The target is the copper chaperone PCu(A)C from Gallaecimonas.

Target sequence: MKYSIGFLLLASLGLAAEPLAVDGPWVRLMPPGVNMTAAYMTLRNQGDSPLTIEAVRSPEASSVMLHGYRQDGDKVRMTHLDSLTLAPHQTQVLEPGALHLMVMGLSAPLAVDKPLTLTLYFSDGRTQDILARPRSSQ

Starting nanobody, numbered sequentially along its chain: QVKLEESGGGLVQAGGSLRLSCAASGRTISEFYFGWFRQTPGKERELVAAIDSEDDSPHYADSVKGRFTISRDNAKSTVYLQMNSLKPEDTAVYYCAAVSDGLGEIYWGPGTQVTVSS

Structure prediction before any mutation:
């Protein structure tokens, strides 16, 4: 007796893996009339290749800039970064007083129930949308 | 604390130029992001231009891009706004603001009036 083993082709659902895992994305609520803010999150590169963020954009703002640290003699200064590279399996925290996204020229005031869209642009041509939740605190 | 004081406002004809200055004292200006904001009667204050703690990444509102230039002189503890090709709609009180890292503190100057006549 011959067994016929039917090969079951399971079509995998086409969930494209995002380049980064992103935890807790949020943006600071600001006083009335201040149309600039900062966004914070934890970025995790769960892959085996480095990932470079070369730009960040938002349809709801005129510009988004990555800010980090630079050594200047005995001082550490906050400065614009042209890019951010995450090594394989690296976790990078963006938090108040450290690395963060500066968001300039908001087109409308932030509201607690309206996420701000941030789009990461990677050096390999991929993009990733992040929905940052407006919050008034830390 | 940081104390900010604007100067250089005044009356100018449309198409003219003005240069605003913001003198900072108390703390080193390299510790701050600087913004120029403006306010017209009956409207909320709006960001016009911003510059980080380095001179290499200025931001401009779309309404002023190509006409206004923000700069800073760390040695003089002064931030500048060069305003060219002025229009009547640029009429406002202009405020300098120093914004701490992490946006936890905002220090404001008293403002300077800019009036652009047609």
């Amino acid at each position: 007796m011959k067994y016929s083993i039917g090969f079951l082709l399971l079509a995998s659902l086409g969930l494209a893996a995002e380049p980064l895992a992103v935890d807790g994305p949020w943006v600071r609520l600001m006083p009335p009339g201040v149309n600039m803010t900062a966004a914070y999150m934890t970025l995790r590169n769960q892959g085996d290749s480095p990932l470079t963020i070369e730009a960040v954009r938002s349809p709801e703002a005129s510009s988004v800039m990555l800010h980090g640290y630079r050594q200047d003699g005995d001082k550490v200064r906050m400065t614009h970064l042209d890019s951010l590279t995450l090594a394989p399996h690296q976790t990078q925290v963006l938090e108040p007083g450290a690395l963060h996204l500066m968001v300039m020229g908001l087109s409308a005031p932030l509201a607690v129930d309206k996420p701000l869209t941030l789009t990461l642009y990677f050096s390999d041509g991929r993009t990733q949308d992040i929905l940052a939740r407006p919050r008034s605190s830390q | 604390q940081v104390k900010l004081e604007e100067s250089g406002g005044g009356l100018v004809q449309a198409g003219g130029s003005l240069r605003l200055s913001c003198a900072a004292s108390g703390r080193t200006i390299s510790e701050f992001y600087f913004g120029w904001f403006r306010q017209t009667p009956g409207k909320e204050r709006e960001l016009v231009a911003a510059i980080d703690s380095e001179d290499d990444s200025p931001h401009y509102a779309d309404s002023v891009k190509g006409r206004f230039t923000i700069s800073r002189d760390n040695a003089k503890s002064t931030v500048y706004l060069q305003m060219n090709s002025l229009k009547p709609e640029d009429t406002a009180v202009y405020y300098c603001a120093a914004v701490s890292d992490g946006l936890g503190e905002i220090y404001w100057g008293p403002g300077t009036q800019v009036t652009v006549s047609s």

All structures and outcomes here come from computational prediction, and no affinity has been measured.

## Design 1: positions 52 and 102

Q: What happens with histidine in place of the binder's Asp52 and aspartate in place of Gly102? Asp52, in CDR2, rests against target His67, while Gly102, in CDR3, makes a backbone hydrogen bond to target Arg28.

A: The pair is expected to enhance affinity greatly, and this design becomes the current lead. His52 lies against target Met78, and Asp102 keeps the backbone bond while reaching target Pro96. Binder Asp55 also gains a hydrogen bond to target Thr79. The added contacts may explain the gain, though neither substitution is tested alone.

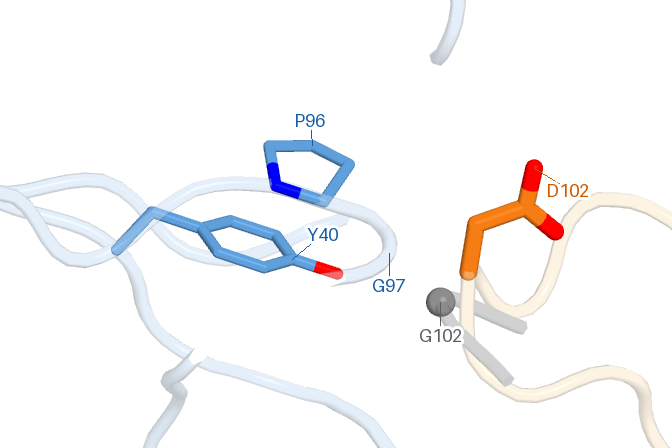
Aspartate (orange) in place of Gly102 (gray), with target Tyr40, Pro96 and Gly97 (blue). Here and below, any dashes link polar atoms that lie close in one sampled model; the text counts only contacts that most of the models share.

## Design 2: positions 50, 55 and 106

Q: How does the binder fare with valine in place of Ala50 and asparagine in place of both Asp55 and Ile106? Ala50 grazes target Met104, Asp55 hydrogen-bonds to target Thr79 and His80, and Ile106 covers target Met30, Pro31 and Val34.

A: It is expected to be a much weaker binder, so the current lead stays. No reliable bound structure emerges. One plausible cost is putting polar Asn106 against a nonpolar patch.

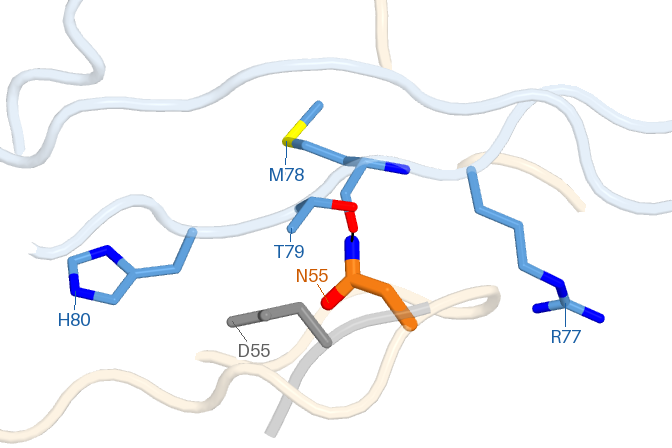
Asparagine in place of Asp55, with target Arg77, Met78, Thr79 and His80.

## Design 3: positions 33, 58 and 106

Q: What about phenylalanine in place of Tyr33, with threonine in place of both Pro58 and Ile106? Tyr33, in CDR1, hydrogen-bonds to target His67 and His100. Pro58 has no lasting contact, and Ile106 covers the target's Met30 patch.

A: This is expected to reduce affinity sharply and is not kept. The complex cannot be modelled with confidence. Phenylalanine lacks the hydroxyl that bonds to the histidines, which may contribute.

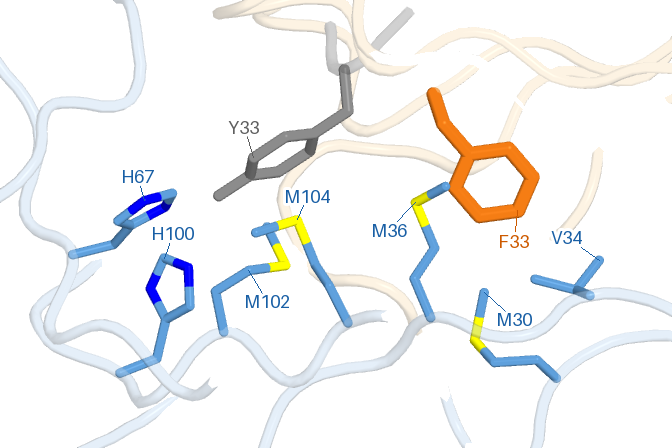
Phenylalanine in place of Tyr33, with target Met36, His67, His100 and Met102.

## Design 4: positions 52, 55 and 57

Q: What follows from arginine in place of His52, histidine in place of Asp55 and phenylalanine in place of Ser57? His52 touches target Met78, Asp55 bonds to target Thr79 and His80, and Ser57 also bonds to His80.

A: Affinity is expected to stay about the same, and the current lead stands. Arg52 still meets Met78 and Phe57 leans on His80, but His55 makes no steady contact. Aromatic packing may offset the lost hydrogen bonds.

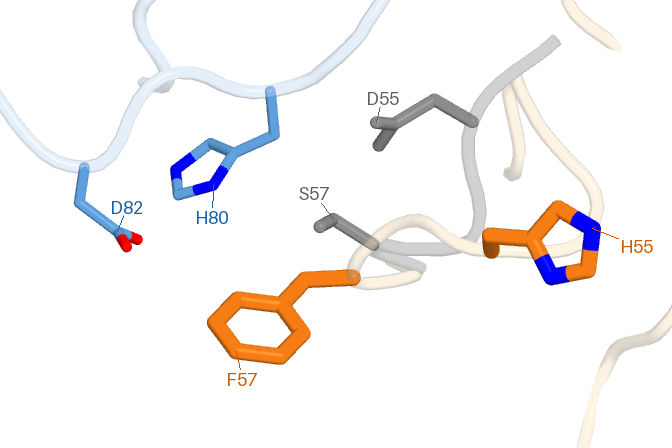
Histidine in place of Asp55 and phenylalanine in place of Ser57, with target His80 and Asp82 and the old binder overlaid on the new pose.

## Design 5: positions 103 and 106

Q: What is the effect of phenylalanine in place of Leu103 and valine in place of Ile106? Leu103 nestles among target Arg28, Met30, Thr37, Ala38 and Met102, while Ile106 spans target Met30, Pro31 and Val34.

A: A much weaker binder is expected, and neither substitution stays. Phe103 trades target Arg28 for Met36, and Val106 reaches only Pro31. The rigid ring may fit this hollow less well than leucine.

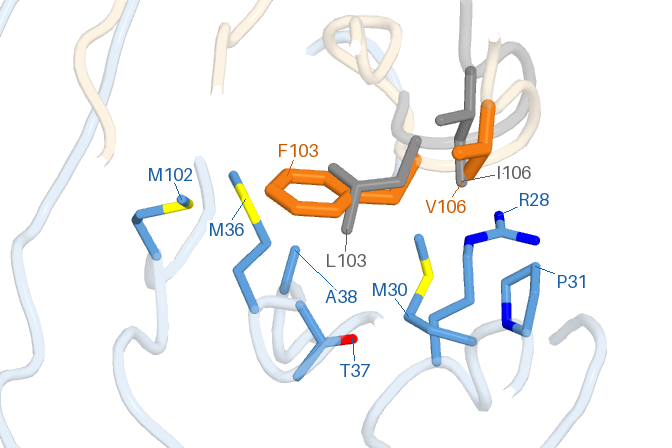
Phenylalanine in place of Leu103 and valine in place of Ile106, with target Arg28, Met30, Pro31 and Met36.

## Design 6: positions 102, 103 and 106

Q: What if CDR3 has threonine in place of Asp102, tyrosine in place of Leu103 and leucine in place of Ile106? Asp102 contacts target Arg28 and Pro96, and the other two share target Met30.

A: The combination is expected to reduce affinity greatly and is dropped. Its placement on the target is uncertain, but an aromatic ring at 103 is again a possible cause.

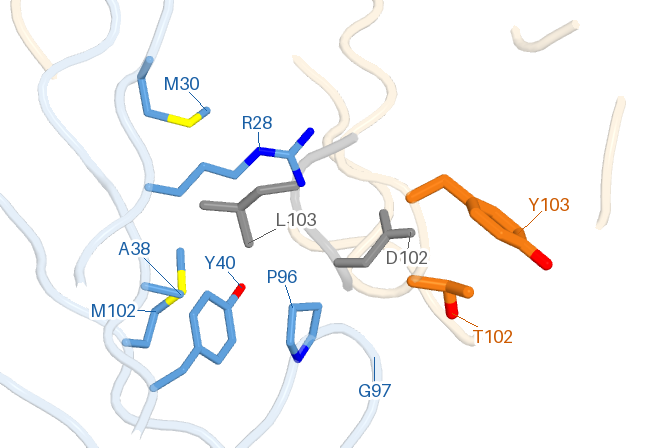
Tyrosine in place of Leu103 and threonine in place of Asp102, overlaid on the earlier pose with target Arg28, Met30 and Pro96.

## Design 7: positions 59 and 101

Q: How do methionine in place of His59 and threonine in place of Asp101 perform? His59 hydrogen-bonds to target Ser63 and touches target Met104, while Asp101 rests on target Met78.

A: This design is expected to be a far weaker binder, leaving the current lead unchanged. Met59 adds target Met65, and Thr101 bonds to target Tyr69. However, the Ser63 bond disappears, as does binder Asp55's bond to target Thr79, and these losses may outweigh the gains.

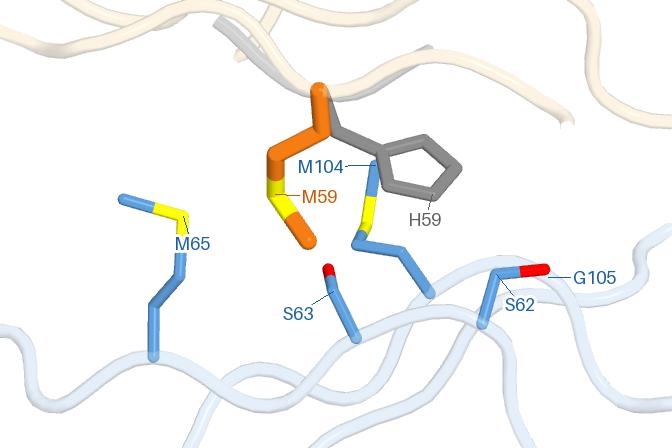
Methionine in place of His59, with target Ser63, Met65 and Met104.

## Design 8: positions 54, 104 and 106

Q: What comes of aspartate in place of Glu54, arginine in place of Gly104 and leucine in place of Ile106? Glu54 forms a salt bridge with target Arg77, Gly104 brushes target Arg28, and Ile106 covers the target's Met30 patch.

A: Together they are expected to enhance affinity, and all three enter the current lead. Asp54 keeps the salt bridge and also packs against Arg77, while binder Asp101 gains a bond to target Tyr69. Yet Arg104 sits near the similarly charged Arg28, and Leu106 touches only target Pro31, so the contacts explain the result only partly.

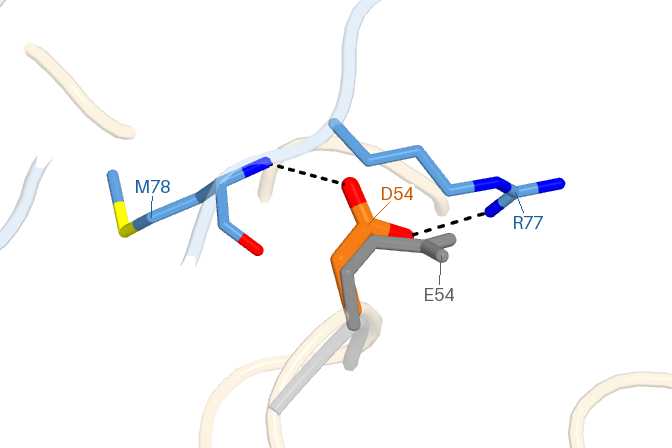
Aspartate in place of Glu54, with target Arg77 and Met78.

## Design 9: positions 34 and 52

Q: What happens with methionine in place of Phe34 and aspartate in place of His52? Phe34 has no steady target contact, and His52 lies against target Met78.

A: A large reduction in affinity is expected, so both are discarded. Met34 makes no lasting contact either. Asp52 bonds to target His67, but binder Asp54 loses its salt bridge to target Arg77. Another negative charge may unsettle this already acidic loop.

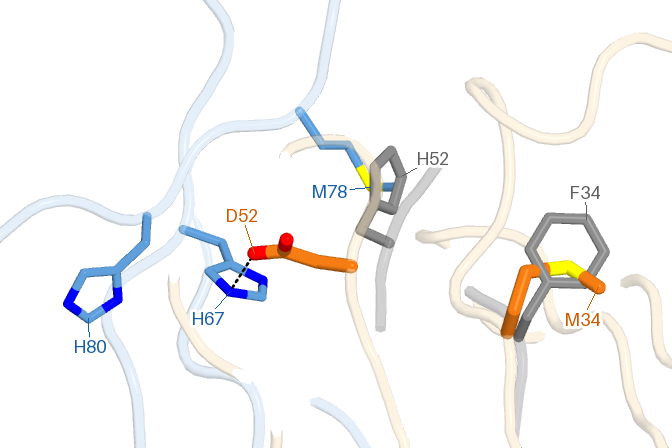
Aspartate in place of His52 and methionine in place of Phe34, with target His67, Met78 and His80.

## Design 10: positions 54 and 106

Q: What about serine in place of Asp54 and glycine in place of Leu106? Asp54 pairs with target Arg77, and Leu106 touches target Pro31.

A: The result is expected to be a much weaker binder and is set aside. No dependable pose is available. Serine removes a charge, while glycine removes a nonpolar side chain and may loosen CDR3. Either could matter.

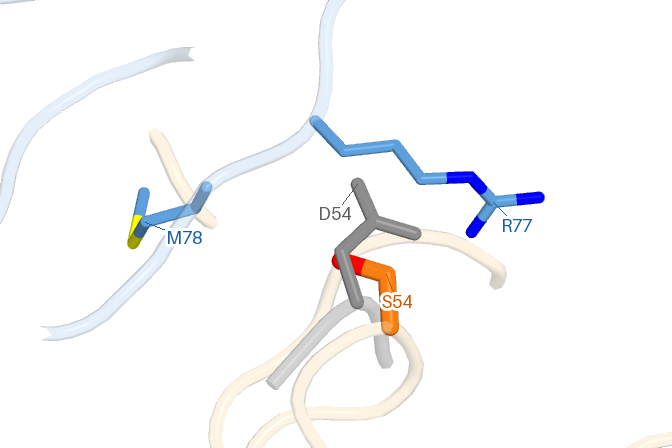
Serine in place of Asp54, with target Arg77 and Met78.

## Design 11: positions 33 and 57

Q: How does the binder respond to glutamate in place of Tyr33 and threonine in place of Ser57? Tyr33 bonds to target His67 and His100 amid target Met36, Met78 and Met102. Ser57 touches target His80.

A: These substitutions are expected to reduce affinity severely, and the current lead remains. The bound arrangement is unresolved. A carboxylate probably makes a poor substitute for an aromatic ring among methionines.

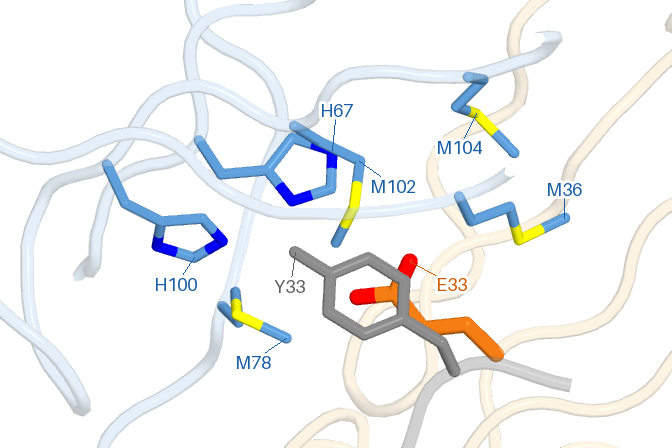
Glutamate in place of Tyr33, with target Met36, His67, Met78, His100 and Met102.

## Design 12: positions 101 and 106

Q: What do leucine in place of Asp101 and methionine in place of Leu106 do? Asp101 hydrogen-bonds to target Tyr69, and Leu106 meets target Pro31.

A: They are expected to make a far weaker binder and are not retained. Leu101 touches target Tyr69 and Met78, but its side chain cannot hydrogen-bond. Met106 shifts to target Val34, and framework residues Phe37 and Leu47 lose target Val34 and Met36, respectively. Both the missing bond and the disturbed packing may contribute.

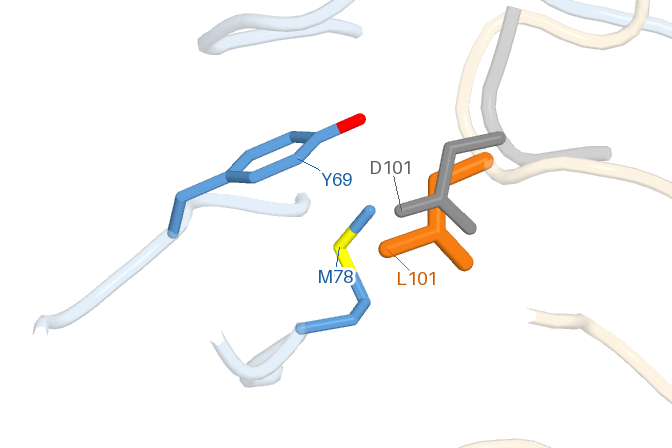
Leucine in place of Asp101, with target Tyr69 and Met78.

## Design 13: positions 54 and 99

Q: What results from serine in place of Asp54 and isoleucine in place of Val99? Asp54 forms the salt bridge with target Arg77, and Val99, in CDR3, touches target Met36.

A: This is expected to be a stronger binder and becomes the current lead. Ile99 keeps the Met36 contact, and Ser54 makes a backbone hydrogen bond to target Arg70. Binder Glu31 takes over the Arg77 salt bridge and bonds to target Met78's backbone, plausibly compensating for the lost aspartate. Since serine is tolerated here, Gly106 looks the likelier problem in design 10.

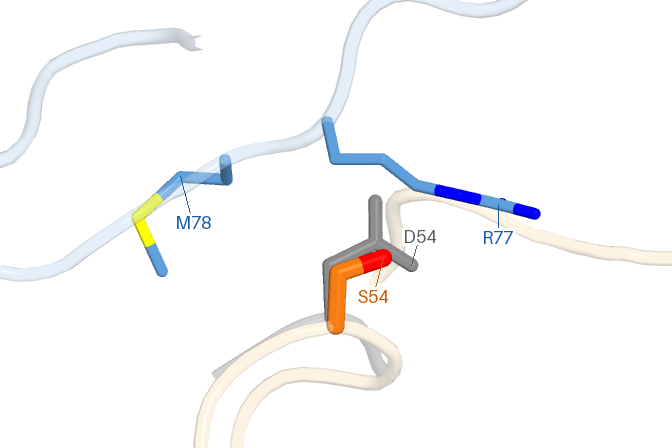
Serine in place of Asp54, with target Arg77 and Met78.

## Design 14: positions 54 and 55

Q: What if CDR2 carries aspartate in place of Ser54 and glycine in place of Asp55? Ser54 contacts target Arg70 and Arg77. Asp55 lies along target Met78 to His80, bonding to His80's backbone.

A: The pair is expected to reduce affinity greatly and is not adopted. Asp54 only skims target Arg77 and Met78, Gly55 has no steady contact, and binder Glu31 loses its salt bridge. The hold on this target strand probably loosens.

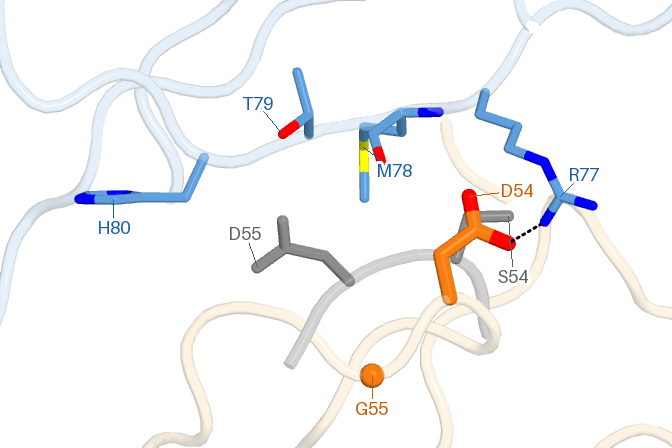
Aspartate in place of Ser54 and glycine in place of Asp55, with target Arg77, Met78, Thr79 and His80.

## Design 15: positions 33, 101 and 102

Q: How do valine in place of Tyr33, leucine in place of Asp101 and threonine in place of Asp102 fare? Tyr33 bonds to target His67 and His100, Asp101 to target Tyr69, and Asp102's backbone to target Arg28.

A: A much weaker binder is expected, so the current lead holds. No trustworthy complex is predicted. Losing the side-chain hydrogen bonds at 33 and 101 is a plausible cause.

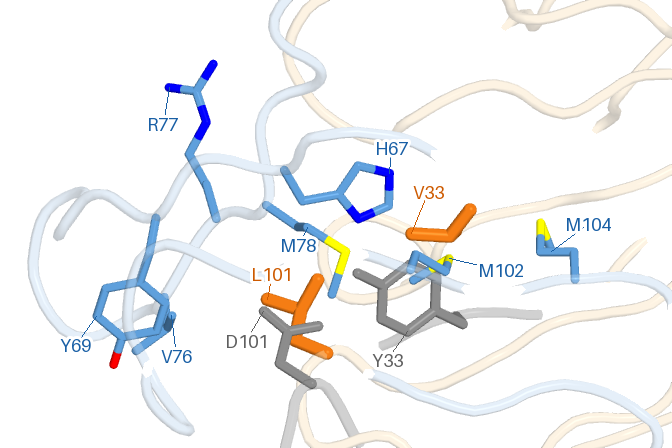
Valine in place of Tyr33 and leucine in place of Asp101, with target His67, Tyr69, Met78 and Met102.

## What the target favors

Design 13 is the best overall and is expected to be a much stronger binder than the starting nanobody. It carries His52, Ser54, Ile99, Asp102, Arg104 and Leu106.

Final sequence: QVKLEESGGGLVQAGGSLRLSCAASGRTISEFYFGWFRQTPGKERELVAAIHSSDDSPHYADSVKGRFTISRDNAKSTVYLQMNSLKPEDTAVYYCAAISDDLRELYWGPGTQVTVSS

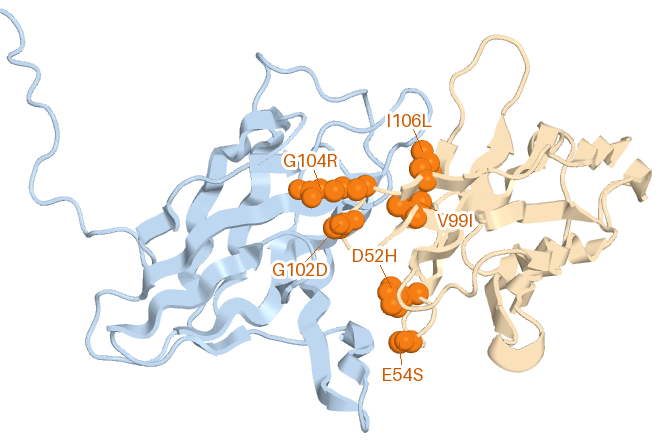
The whole final complex, with the target pale blue, the binder pale orange and side chains that differ from the start as orange spheres.

Because substitutions always come in groups, preferences at single positions are inferences. The predictions favor tyrosine at binder position 33, offering a ring to a methionine-rich surface and a hydroxyl to target His67 and His100. They favor aliphatic side chains at 99, 103 and 106 against target Met30, Pro31 and Met36, supported by framework Phe37 and Leu47.

Around this core, they favor polar partners: binder His59 for target Ser63, Asp101 for target Tyr69, and Asp102 beside target Arg28 and Pro96. Binder Glu31, His52, Ser54 and Asp55 hold the target strand from Arg77 to His80, where some variation is tolerated and every successive lead supplies an acidic partner for Arg77.

The predictions argue against replacing Tyr33 or His59, restoring aspartate at 52, or placing leucine at 101, an aromatic ring at 103, or glycine or a polar residue at 106.